Nanobody substitutions against a Nitrospina HPt domain-containing protein

Target, an HPt domain-containing protein from Nitrospina: MNQPNPSPEKIPVLIPKELSPLIPGYLDDRRQDVERMRAFLEQNDFATLKNLAHMIKGSGASYGFEELSYLGEVLETAADNEPEKIKPTLERMVRYLDNVEIEYV

Starting nanobody, numbered sequentially along its chain: QVQLVESGGGLVQPGGSLRLSCAASGFTLSNYLMSWVRQAPGEGFEWVSSIALDGRTVDGDSAKGRFTTSRDDAKNTLYLQMSNLQPEDTGVYYCATGPFVGEKNENSSWGQGTQVTVSS

The site was mostly helical. One stretch of the target supplied E18, L19, P21, L22 and Y26, and another supplied M55, G58, S59, S62 and Y63, with a short strand from L14 to P16 alongside. All structures and binding effects here were computed and would need experiments to confirm them. Each mutant was compared with its parent, the best design up to that point.

The first mutant, L53S in CDR2, was predicted to destabilize the complex. The leucine had rested against target S59 and Y63, with a backbone hydrogen bond to Y63. The mutant could not be placed reliably, but small, polar serine probably gave up useful hydrophobic contact.

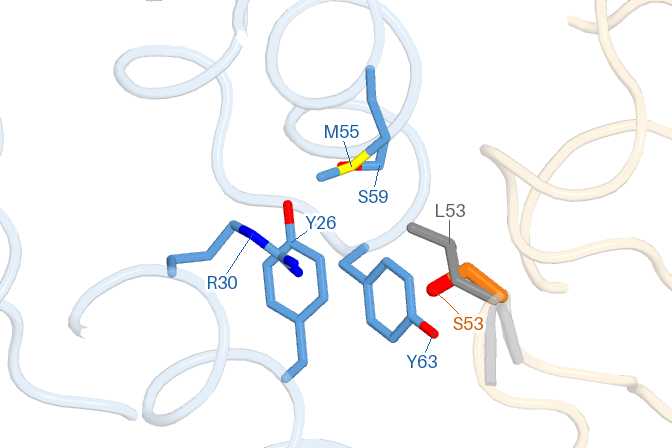
L53S laid onto the parent's pose, with the old side chain gray, the new one orange, and target Y26, M55, S59 and Y63 blue. The close-ups each come from a single predicted structure, whose polar contacts are dashed; the text goes by what most predictions agree on, which may be fewer bonds.

With Y32F, A52V and G98A together, computed binding went down sharply. Binder Y32 in CDR1 had lain against target G58 and S62, A52 in CDR2 had met target L22, and G98 in CDR3 had grazed target S62. The mutant lost a hydroxyl and added bulk in two places, but its pose was uncertain and no single cause could be assigned.

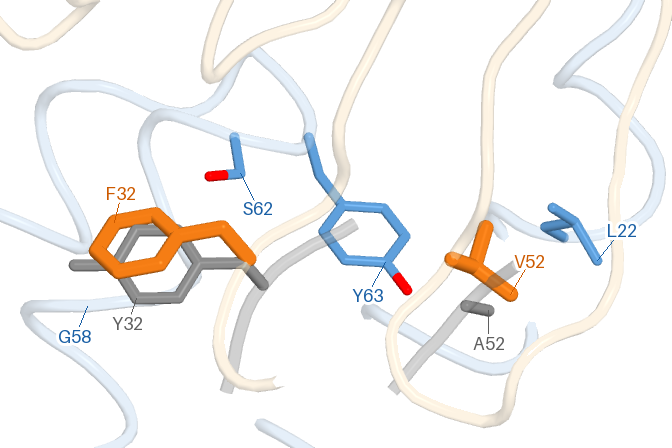
Y32F and A52V beside target L22, G58, S62 and Y63.

Y32Q lowered computed binding. Although no dependable pose emerged, flexible glutamine may have been a poor substitute for a flat ring over target G58 and S62, where small residues leave the helix surface open.

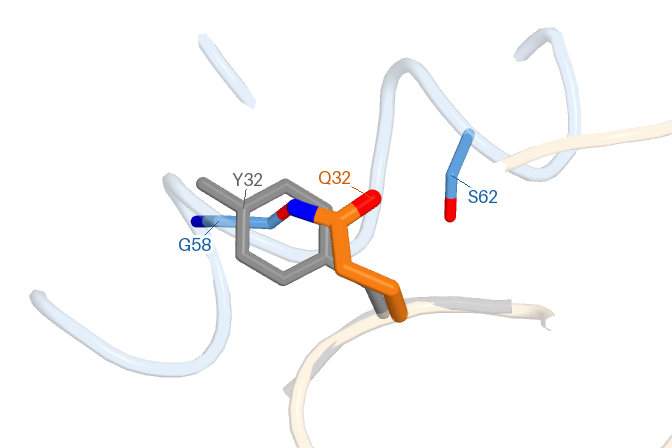
Y32Q beside target G58 and S62.

The combination of N31D, R56Y and V58L was predicted to destabilize the complex. In CDR1, N31 had touched target M55 and made a backbone-to-backbone hydrogen bond with target S59. In CDR2, R56 and V58 had both met target L22, and V58 also reached P21. With the pose unsettled, the altered charges could not be separated from the altered shapes.

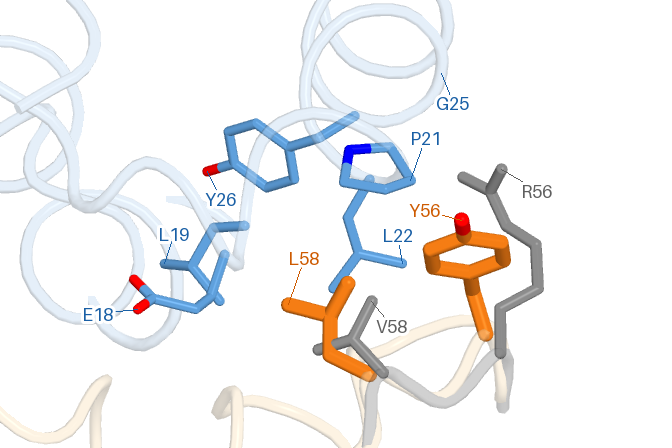
V58L and R56Y laid onto the parent's pose near target L19, P21 and L22.

N31D alone sent computed binding down steeply, further than the triple mutant had. Aspartate resembles asparagine in shape, so the likely problem was a negative charge beside the nonpolar target M55, though no trustworthy pose was available to check this.

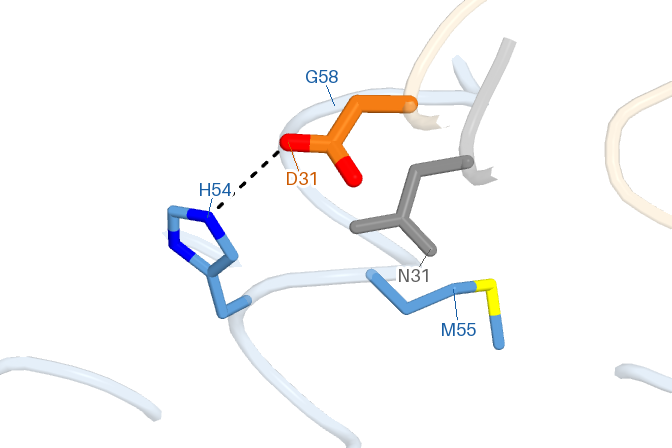
N31D beside target H54, M55 and G58.

For Y32D, the prediction was strong destabilization. The binding geometry was unresolved, but a short carboxylate would cover little of target G58 and S62 and would be costly to shield from water.

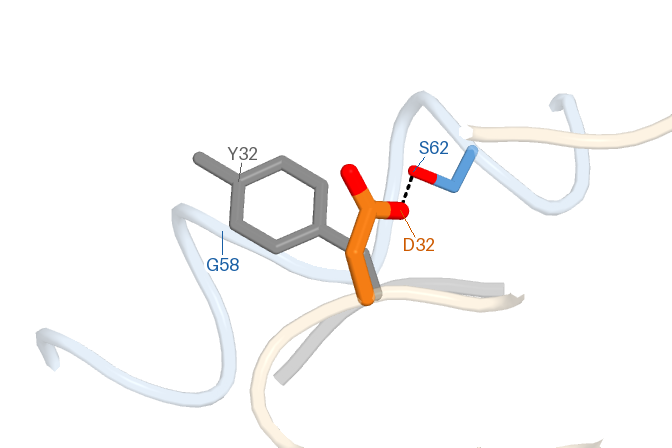
Y32D beside target G58 and S62.

G98R was predicted to stabilize the complex. Where glycine had only brushed target S62, arginine lay against target A61 and formed a salt bridge with target E66. Its length and positive charge plausibly suited this acidic neighbor. Binder V101 also gained contact with target P16, and this mutant became the parent.

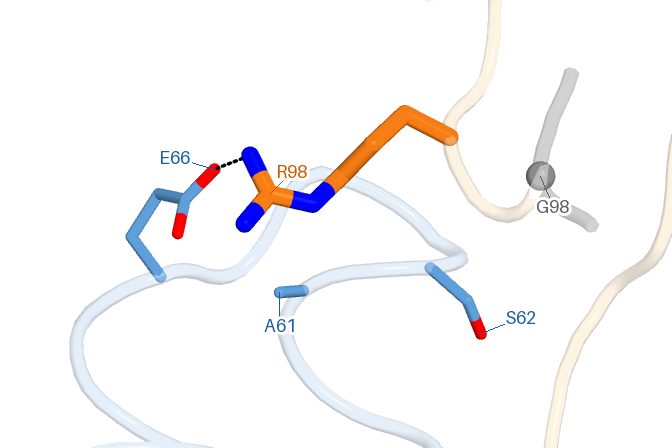
G98R beside target A61, S62 and E66.

When N31D was made in this new parent, computed binding went down. The backbone hydrogen bond to target S59 survived, but contact with target M55 disappeared. This supported the inference that a charged side chain fitted poorly against the methionine.

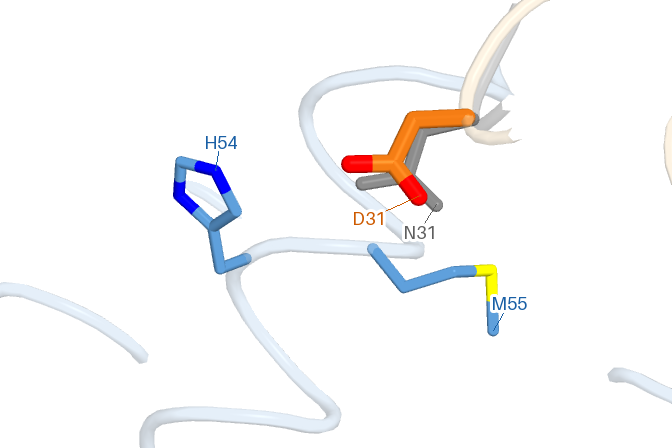
N31D beside target H54 and M55.

P99I, in CDR3, was predicted to destabilize the complex. Proline had touched target P16, L19, S62 and Y63. Isoleucine reached I15 as well and formed a backbone hydrogen bond with S62, its backbone having the NH that proline lacks. Binder W47 and V58 gained contact with target L19. However, binder N31, L33 and A52 lost contact with target M55, L19 and L22, respectively, and binder D61 came near the like-charged target E18. These costs may have outweighed the local gains.

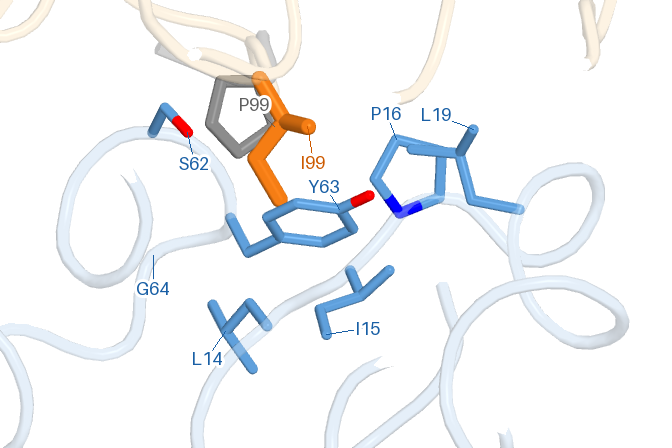
P99I beside target I15, P16, L19, S62 and Y63.

V58A left computed binding essentially unchanged. Alanine kept valine's contact with target L22 and added L19. Framework residue W47 also gained target L19, while binder L33 lost it, suggesting an even exchange of hydrophobic contacts. The parent was retained.

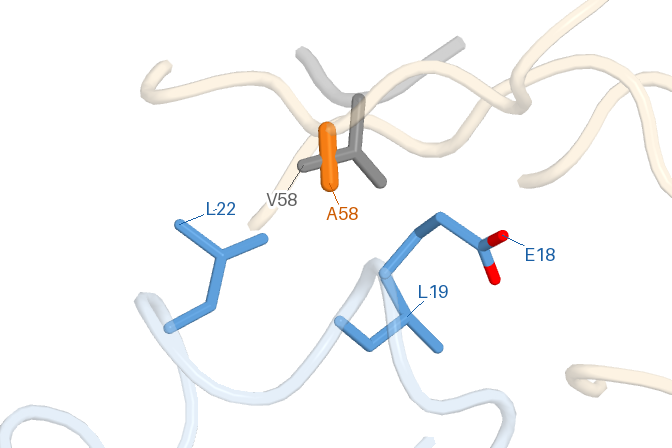
V58A beside target E18, L19 and L22.

Y32F by itself produced a large drop in computed binding. Phenylalanine still covered target G58 and S62, and binder R98 gained contact with S62, but binder L53 lost its backbone hydrogen bond to target Y63. The tyrosine hydroxyl may have helped to seat the loops, although the contacts did not fully explain so large an effect.

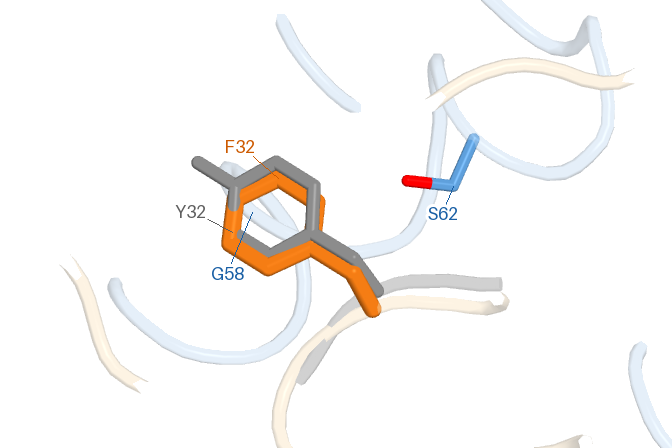
Y32F beside target G58 and S62.

L33S, in CDR1, was predicted to destabilize the complex severely. Leucine had nestled among target L19, S62 and Y63, with a backbone hydrogen bond to S62. The mutant's placement was uncertain, but serine probably left this largely hydrophobic space underfilled.

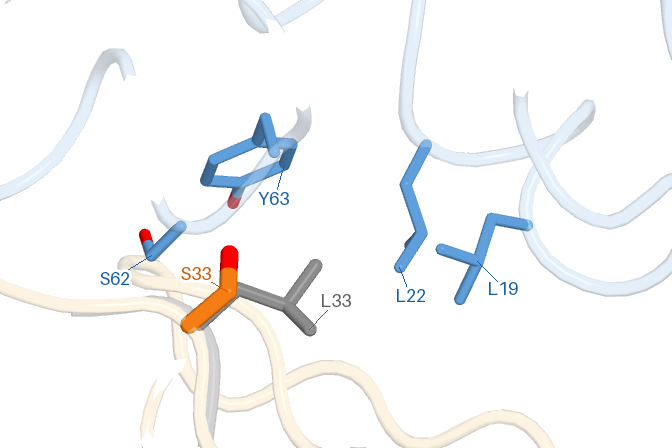
L33S laid onto the parent's pose near target L19, L22, S62 and Y63.

With V101T in CDR3, computed binding went up. Valine had touched target P16, whereas threonine, similar in size but more polar, made no lasting target contact. Binder P99 also lost P16, while binder R98 gained a hydrogen bond to the backbone of target A61. The benefit may have come indirectly, through the loop's position. This mutant, carrying G98R and V101T, became the parent.

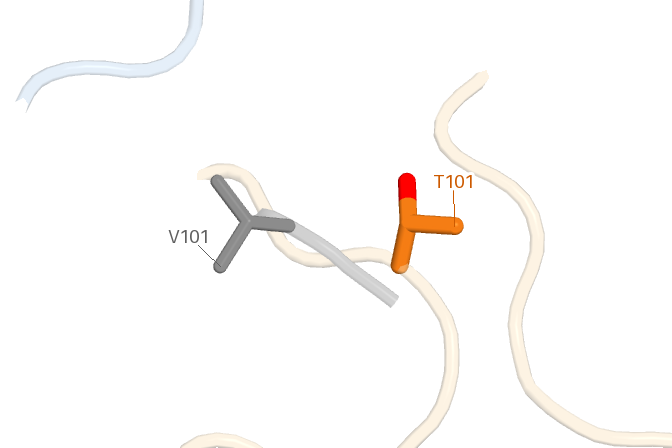
V101T with the old binder laid onto the new pose, and no target residue near enough to be drawn.

Together, V58A, R98G and P99I were predicted to stabilize the complex. The return to glycine gave up the hydrogen bond to target A61 and the salt bridge with target E66. Proline had touched only target L19 in this parent, whereas isoleucine met I15, L19 and Y63 and made a backbone hydrogen bond with S62. Binder A58 traded target P21 for L19 while keeping L22. Elsewhere, target L19 gained binder W47 and lost L33, and binder L53 exchanged target M55 for Y26.

Neither V58A nor P99I had helped alone in the earlier parent, so the gain seemed to depend on context. Glycine may have given the loop freedom to seat isoleucine, but no mutant isolated this effect. All three substitutions were carried forward, along with V101T.

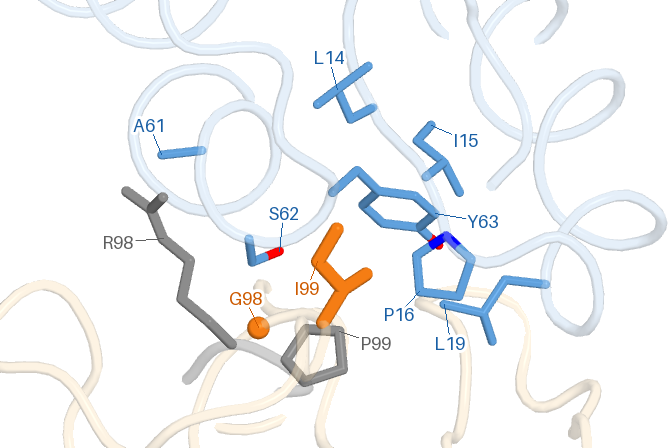
P99I and R98G beside target I15, L19, A61, S62 and Y63.

Computed binding fell greatly with L33W, L53M and G98R. Both leucines had touched target Y63, with L33 also against S62 and L53 against Y26 and S59. Tryptophan may have crowded this patch, or arginine may have been incompatible with binder I99. In the absence of a credible pose, these remained guesses.

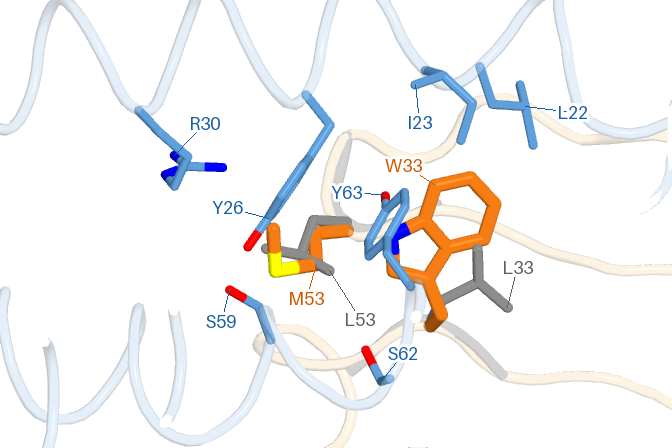
L33W and L53M laid onto the parent's pose near target L22, Y26, S59, S62 and Y63.

The mutant combining S50M and T57W in CDR2 with G98D was predicted to be much less stable as a complex. The original residues had only skimmed target L19, L22 and S62, respectively. No firm pose was found. Light contact need not mean spare room, and aspartate may also have been repelled by target E66.

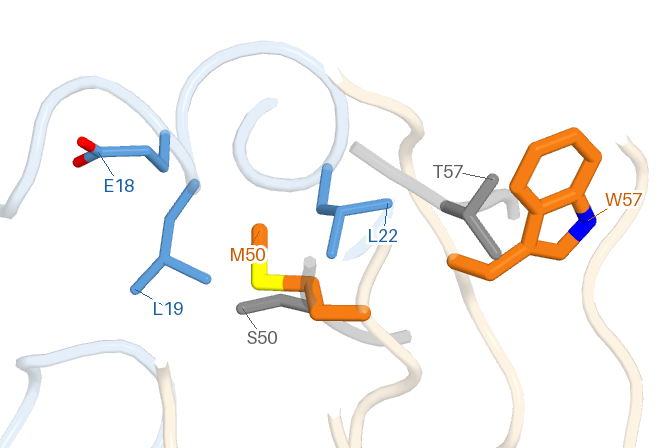
S50M and T57W beside target E18, L19 and L22.

N31Q, L33I and I99V together brought a steep decline in computed binding. Each was chemically conservative, yet they lengthened the residue against target M55, moved a branch point beside target S62 and Y63, and shortened the residue reaching target I15 and L19. Exact shape probably mattered, although the pose was doubtful and the effects could not be separated.

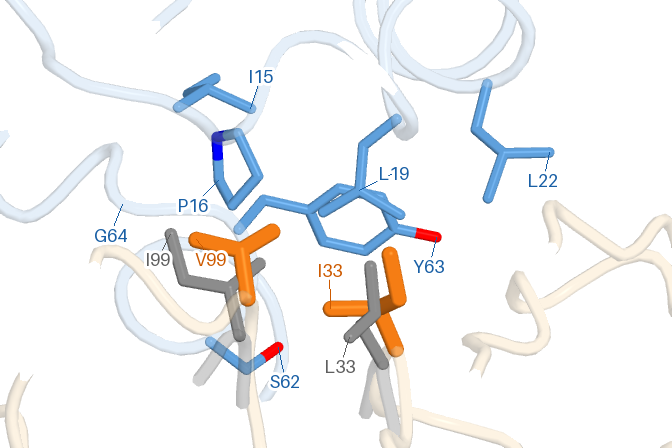
I99V and L33I beside target I15, L19, S62 and Y63.

The best design overall differed from the start by V58A, P99I and V101T. Its predicted binding was far better, and its interface was modelled with confidence.

Its sequence: QVQLVESGGGLVQPGGSLRLSCAASGFTLSNYLMSWVRQAPGEGFEWVSSIALDGRTADGDSAKGRFTTSRDDAKNTLYLQMSNLQPEDTGVYYCATGIFTGEKNENSSWGQGTQVTVSS

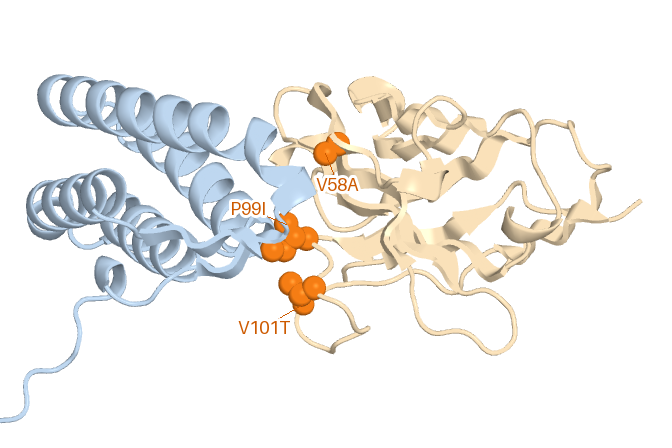
The whole final complex, with the target pale blue, the binder pale orange, and side chains that differ from the start as orange spheres.

The predictions favored closely fitted hydrophobic side chains over target I15, L19, L22, Y26 and Y63. These came from binder L33, L53 and I99, supported by W47 and the small A52 and A58. They also favored binder Y32, hydroxyl included, over target G58 and S62, and neutral N31 against target M55. Backbone hydrogen bonds tied binder N31 to target S59, binder L33 and I99 to target S62, and binder L53 to target Y63.

In CDR3, the predictions preferred threonine to valine at 101 and supported either R98 with P99 or, better still, G98 with I99 alongside A58. They disfavored aspartate at binder position 31, every replacement tried for Y32, and serine at 33 or 53. Added bulk at 33, 50, 52 or 57 also fared badly, though only in combinations that left individual effects uncertain.